# Reshaping a nanobody interface with PatD

The target was PatD, a heterocyst frequency control protein from Tumidithrix elongata, and the sequence used may represent only one domain. The binding site lay on a largely helical surface that mixed hydrophobic and polar side chains.

Target sequence: MTYTQPEERSMGNNQYIFLKEKLEKLKEELGQVSDRDTNSVKHLGQLHSEIQSFFQSQILDIPISSASSELEEKILSYYVELNKQLKLLGVDFTMLQVARNPTTWQQRQQQAIARLSTLISYCEALLEVRF

Starting nanobody: QVQLVETGGGSVQAGDSLTLSCAASERISSFYALGWYRQVPGKEREPVAALILSDGSTNYADSVEGRFTISRDNAKNTMYLRMSSLKPEDTAVYYCAAVSLDDPGTFFDYWGQGTQVTVSS

The two are predicted to dock like this:
Amino acid sequence: MTYTQPEERSMGNNQYIFLKEKLEKLKEELGQVSDRDTNSVKHLGQLHSEIQSFFQSQILDIPISSASSELEEKILSYYVELNKQLKLLGVDFTMLQVARNPTTWQQRQQQAIARLSTLISYCEALLEVRF
Amino acid sequence: QVQLVETGGGSVQAGDSLTLSCAASERISSFYALGWYRQVPGKEREPVAALILSDGSTNYADSVEGRFTISRDNAKNTMYLRMSSLKPEDTAVYYCAAVSLDDPGTFFDYWGQGTQVTVSS
Repeated sequence: MTYTQPEERSMGNNQYIFLKEKLEKLKEELGQVSDRDTNSVKHLGQLHSEIQSFFQSQILDIPISSASSELEEKILSYYVELNKQLKLLGVDFTMLQVARNPTTWQQRQQQAIARLSTLISYCEALLEVRF
Repeated sequence: QVQLVETGGGSVQAGDSLTLSCAASERISSFYALGWYRQVPGKEREPVAALILSDGSTNYADSVEGRFTISRDNAKNTMYLRMSSLKPEDTAVYYCAAVSLDDPGTFFDYWGQGTQVTVSS
């Protein structure tokens, strides 16, 4: 067994793993909330805000270290999509907090769950690119 | 540099109507979502209404449901909040806000300076 691992890759992978785990937890918690649980929706919105801040400071703002410009471009394209979907997720939580009736609320909940699945899939793709 | 400017605020009696306008200095099509928020002094800013521009979907806070309507006019580059059946509890400073997909950062990227709505009983 060798002790030499691609340590520069492990730093990036740790941030992607952390992001993925937090998104999975948020998705699980969102799926358990009903339309009458406004305090839980506000709490989930706060968790989203913390995730978005982490993504900005620990992923987006960190220069990409890569063996090739082609790999760097691929990673950057996932960052663009993650950023877009994280912002849209924030809009989803605003829409949940202001929803007018249970049917609209449930529709917005399902849209947010689907967006969380998309975000998670981008984290998985990033982990595959780094390996 | 995007500026959002609210107009249409003022003092009215309970039961009256007002329409707030929010003019944008740049193309409204560059935003994904628009919203109206309000703030009573000493309290947190709270969402009132939201509009997703791509599909026109809208949502409202329970406290304003059936009384307020968010809309837009792309040609005039303006968003609106039509407020009817106003109550003293609607007294607040109203802010318009916008989300851009192009900028990294927080939830709503751009905010107006606010317009006061005062509803007397």

All structures here were modeled, and every effect on binding is a prediction drawn from them. Residues are numbered sequentially along each chain, without an antibody numbering scheme.

At the start, the nanobody's CDR3 lay against target Q52, Q56, K84, K87 and G90. CDR1 touched target L88, while CDR2 and the framework covered target V91, T94, M95 and V98. Each variant was built on the running best, initially the starting nanobody, and compared with it. Swaps always refer to nanobody residues.

## 1. A33Y/P104W/F107R

A33 in CDR1 grazed target V91, while P104 and F107 in CDR3 rested on target Q56 and G90. The variant was predicted to bind more weakly and was dropped. It had no reliable modeled placement, so no single swap could be blamed.

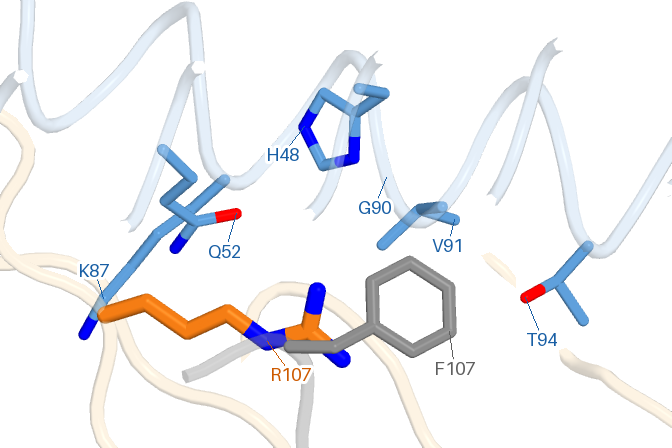
F107R overlaid on the earlier pose near target Q52, K87 and G90, with the old side chain gray, the new one orange and target residues blue. Each close-up shows one of several predicted models, with close polar atoms joined by dashes; only those that persist from model to model count as bonds in the text.

## 2. F107H

F107 lay over target G90. Histidine was predicted to leave binding about the same and was not kept. It touched target S49 and hydrogen-bonded to Q52, while nanobody F108 took over the G90 contact, perhaps making it an even exchange.

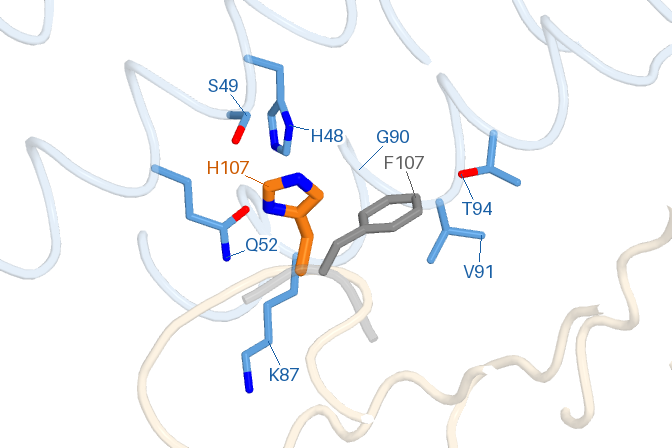
F107H with target S49, Q52 and G90.

## 3. Y32W/L101F/P104L

Y32 in CDR1 touched target L88, and L101 and P104 in CDR3 touched target K84 and Q56. These swaps were expected to reduce affinity and were discarded. All added bulk, but without a dependable pose, crowding remained only a guess.

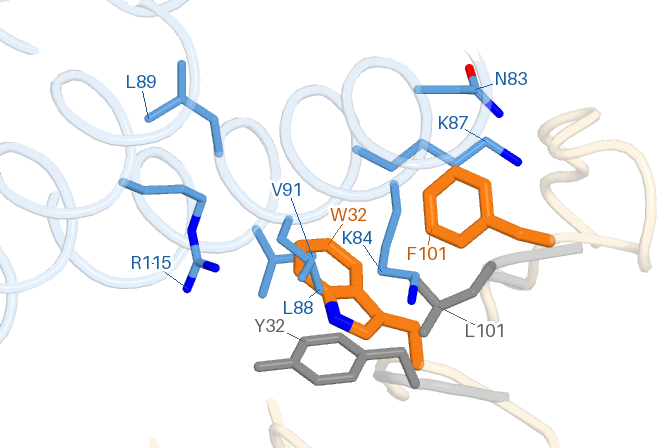
Y32W/L101F overlaid on the earlier pose near target K84, K87 and L88.

## 4. Y32F/P104I/T106E

Y32 and P104 met target L88 and Q56, while T106 in CDR3 brushed target Q52 and K87. The variant came out behind in the prediction, leaving the starting design in place. Its position on the target was too uncertain to explain why.

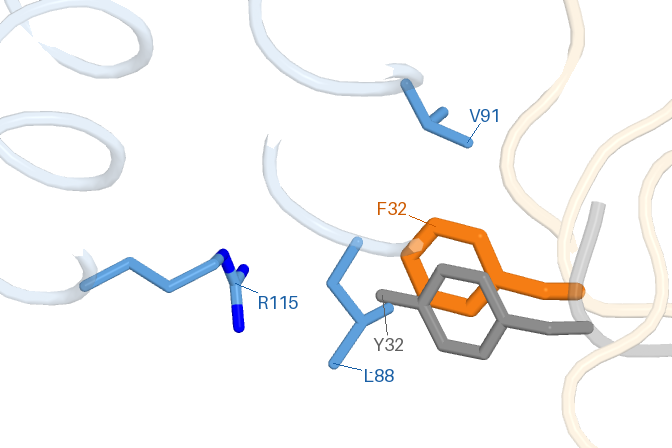
Y32F with target L88, V91 and R115.

## 5. N59Y/D103T/F107T

N59 in CDR2 leaned on target M95, the backbone of D103 in CDR3 hydrogen-bonded to target K87, and F107 covered target G90. Together the swaps were predicted to improve binding, and the variant became the running best.

Y59 retained target M95 and hydrogen-bonded to target R108. T103 added a hydrogen bond to target K87, and the compact T107 fitted against target G90 and V91. Any of these could have contributed.

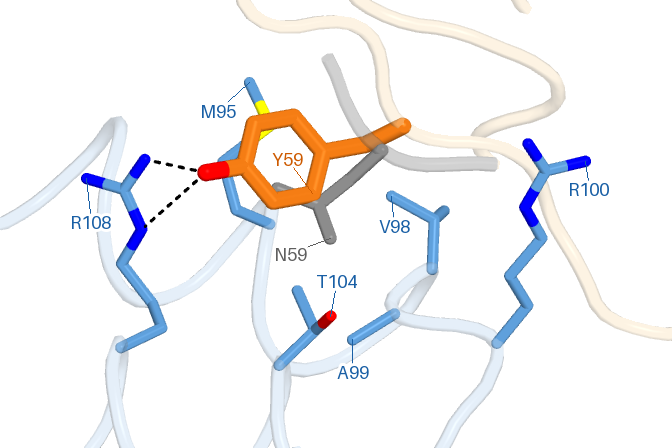
N59Y with target M95, V98 and R108.

## 6. Y32R/T107V

Y32 rested on target L88, and T107 on target G90 and V91. The pair was predicted to impair binding severely and was set aside. No trustworthy pose emerged, though arginine might be unwelcome near the target's K84 and K87.

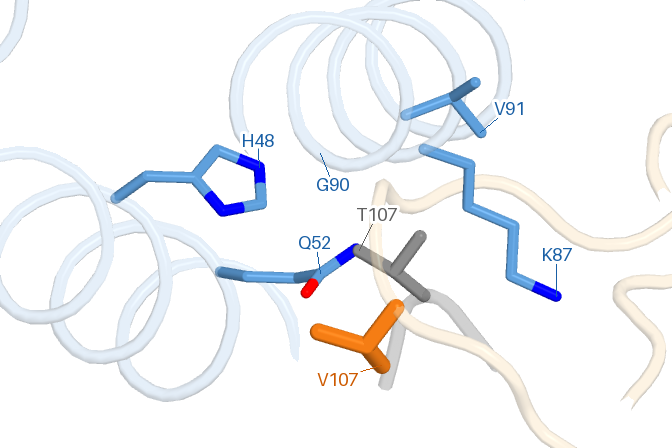
T107V overlaid on the earlier pose near target K87, G90 and V91.

## 7. Y59M

Y59 touched target M95 and R108 and hydrogen-bonded to the latter. With methionine, the nanobody was predicted to bind far more tightly, making this the running best.

M59 kept both neighbors but gave up the hydrogen bond. A flexible, nonpolar chain may fit target M95 and the aliphatic stem of R108 better than a rigid ring. The wider interface also shifted: nanobody Y37 gained a hydrogen bond to target T94, Y32 moved from target L88 toward K84, and some bonds to target K87 disappeared.

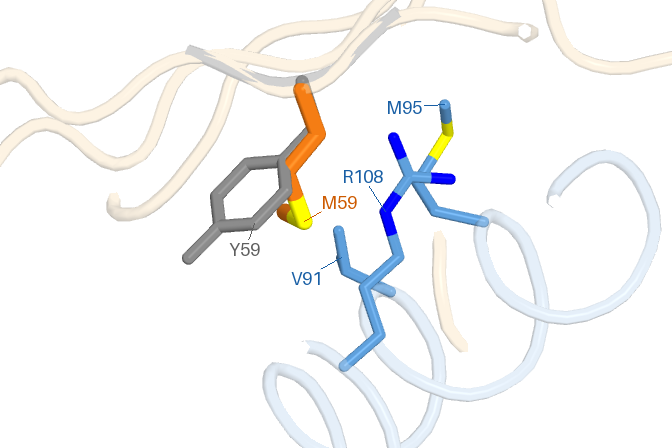
Y59M with target V91, M95 and R108, the old binder overlaid on the new pose.

## 8. P104I/T106D/T107F

P104 nestled against target Q56 and L60, and the T106 backbone bonded to target Q52 and K87. T107 bonded to target K87 through its backbone and touched G90 and V91. The variant fell far behind in the prediction and was dropped.

I104 kept the proline's partners, but D106 and F107 lost those backbone hydrogen bonds, suggesting that the loop had been unseated.

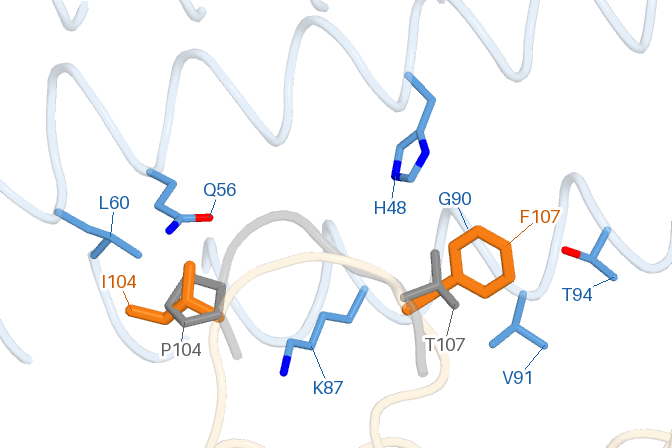
T107F/P104I with target H48, Q56, L60 and G90.

## 9. T107F

Here only T107, beside target K87, G90 and V91, was replaced. Phenylalanine was expected to reduce affinity sharply, so threonine stayed.

The ring reached target H48 and still covered G90, but the V91 contact and the backbone bond to K87 were gone. Its bulk probably kept the loop from lying close to the helix. This swap alone could have accounted for the previous variant's loss.

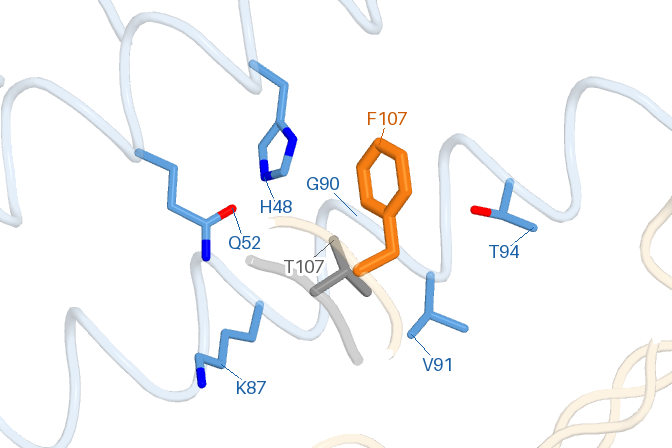
T107F with target H48, K87, G90 and V91.

## 10. L101H/T103D

L101 touched target N83 and K84, and the T103 backbone bonded to target K87. The pair, which restored the original aspartate at 103, was expected to enhance affinity and became the running best.

H101 made a backbone hydrogen bond to target N83, D103 kept the bond to K87, and nanobody S100 regained its own, although Y37 lost target T94. A more polar, acidic loop may suit this lysine-bearing surface, but neither swap was tested alone.

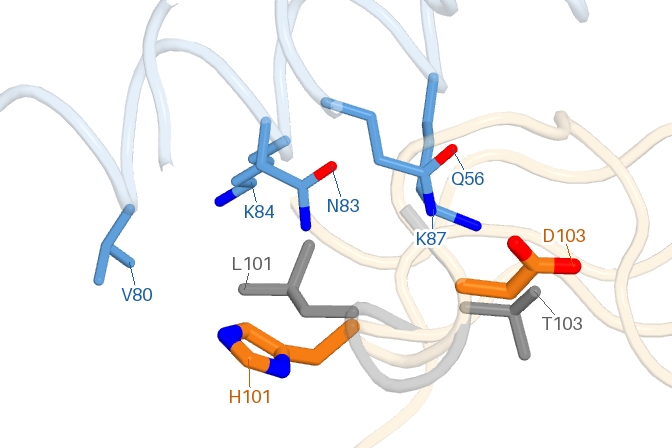
L101H/T103D with target N83, K84 and K87.

## 11. Y32F/S100D/D102P

Y32 lay against target K84, K87 and L88, while S100 and D102 in CDR3 bonded to K87 through their backbones. The variant was predicted to bind much more weakly and was discarded.

F32 kept the same neighbors, but D100 had no lasting contact and P102 met target N83 instead of K87. Nanobody T106 also lost its bond to target Q52. Proline restricts backbone shape and may have distorted the loop, though its effect was not isolated.

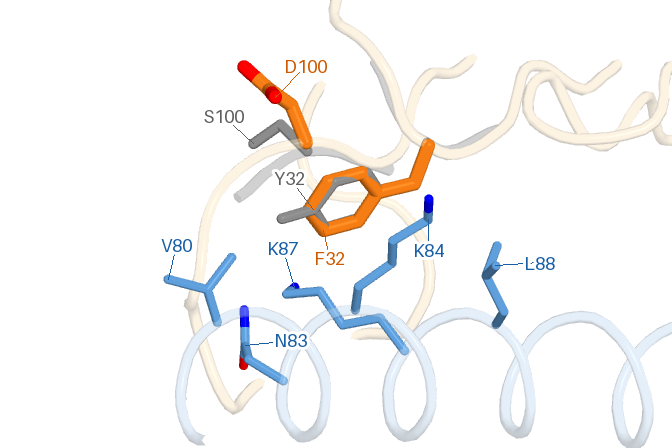
Y32F/S100D with target K84, K87 and L88.

## 12. T107V

T107 still sat against target K87, G90 and V91. Valine came out level in the prediction, and threonine was retained.

The similarly shaped V107 preserved those contacts, suggesting that size mattered more than the hydroxyl. This also cast suspicion on Y32R in variant 6, although the background differed.

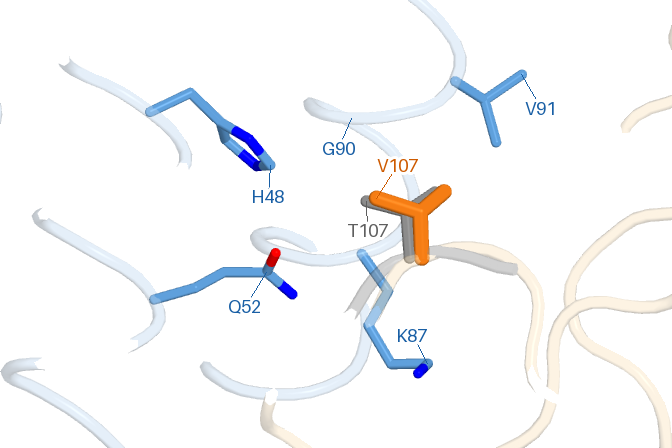
T107V with target K87, G90 and V91.

## 13. I52N

I52 in CDR2 touched target L88 and V91. Asparagine was expected to change affinity little and was not adopted. N52 kept only the L88 contact, while nanobody D62 gained a hydrogen bond to target T104, possibly offsetting the loss.

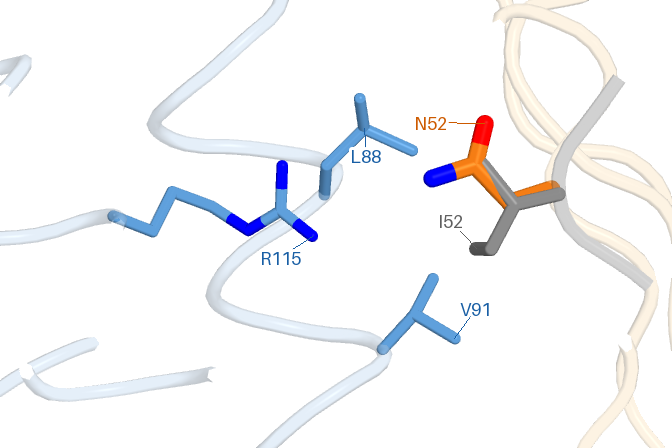
I52N with target L88, V91 and R115.

## 14. S100G

S100 bonded to target K87 through its backbone. Removing its side chain was predicted to make little difference to binding, and serine stayed. G100 kept the bond, which needed no side chain, although nanobody D102 lost its own.

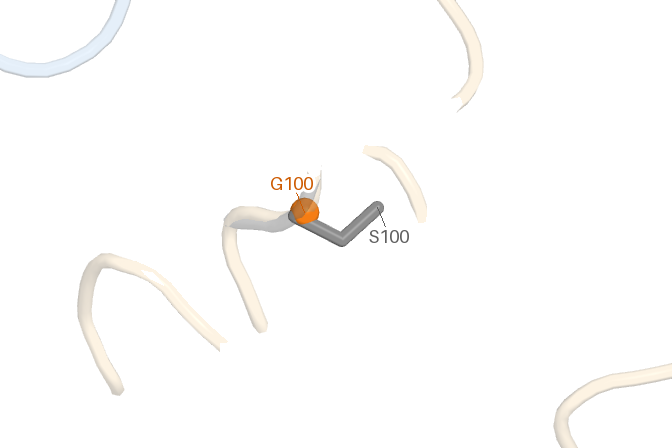
Close-up of S100G, with no target residue near enough to draw.

## 15. Y32R/T107S

Y32 touched target K84, K87 and L88, and T107 met target K87, G90 and V91. These swaps were predicted to impair binding greatly and were dropped. The model could not place the variant reliably. Repulsion between R32 and the target's lysines would fit variant 6 too, but serine's smaller size could also have mattered.

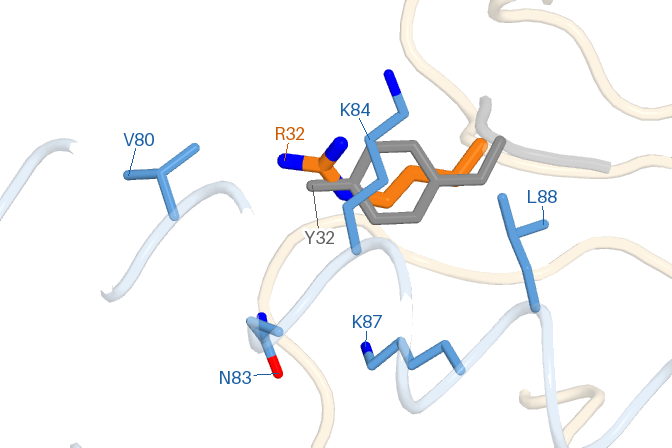
Y32R with target K84, K87 and L88.

## 16. S100D

S100, with its backbone bond to target K87, was replaced by aspartate alone. Predicted binding was essentially unchanged, so the running best stood. D100 kept that bond, suggesting that the loss in variant 11 involved Y32F, D102P or the combination.

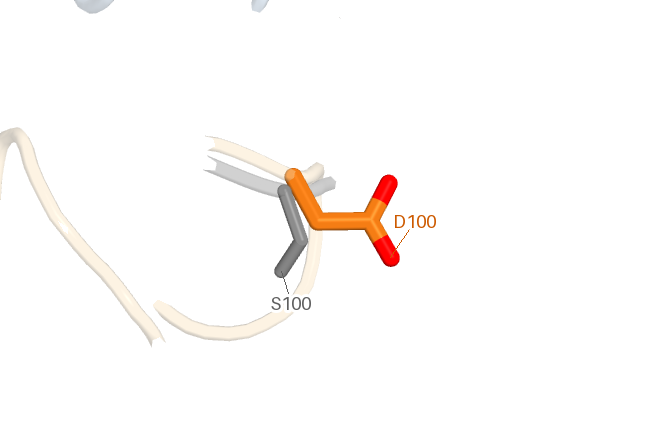
Close-up of S100D, with no target residue near enough to draw.

## What PatD wants from a binder

The overall best was variant 10, which differed from the start by N59M/L101H/F107T. It was predicted to bind far more tightly than the starting nanobody, with a confidently modeled interface.

Final nanobody: QVQLVETGGGSVQAGDSLTLSCAASERISSFYALGWYRQVPGKEREPVAALILSDGSTMYADSVEGRFTISRDNAKNTMYLRMSSLKPEDTAVYYCAAVSHDDPGTTFDYWGQGTQVTVSS

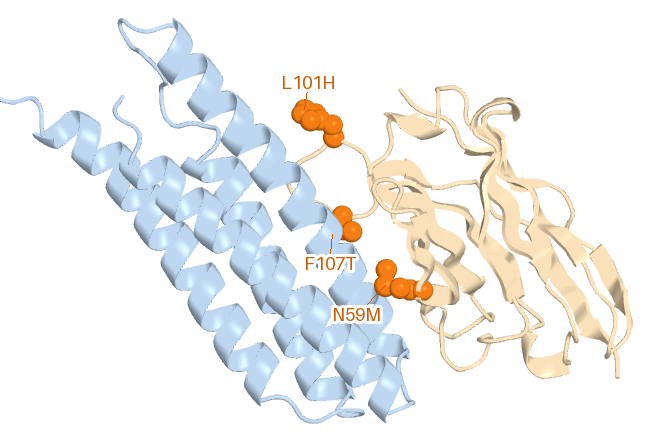
The whole final complex, with the target pale blue, the binder pale orange and side chains that differ from the start as orange spheres.

The predictions favored a CDR3 wrapped closely around target K87, with backbone hydrogen bonds from nanobody positions 100, 102, 103, 106 and 107 and a salt bridge from D109. Nanobody position 107 preferred a small, branched side chain, threonine or valine, against target G90 and V91. H101 and D103 were favored as a pair, while position 100 accepted serine, glycine or aspartate.

Beside target M95 and R108, flexible, nonpolar methionine at nanobody position 59 gave the clearest single-swap gain. The framework extended this patch, with P47 and A61 against target V98 and D62 bonding to the target's backbone from V98 to N101, though none of these was varied.

The predictions argued most directly against phenylalanine at nanobody position 107 in the improved interface. They also favored keeping Y32 against target K84, K87 and L88, keeping P104 against target F55, Q56 and L60, and avoiding proline at 102. That evidence was less certain, because those positions changed only alongside other swaps.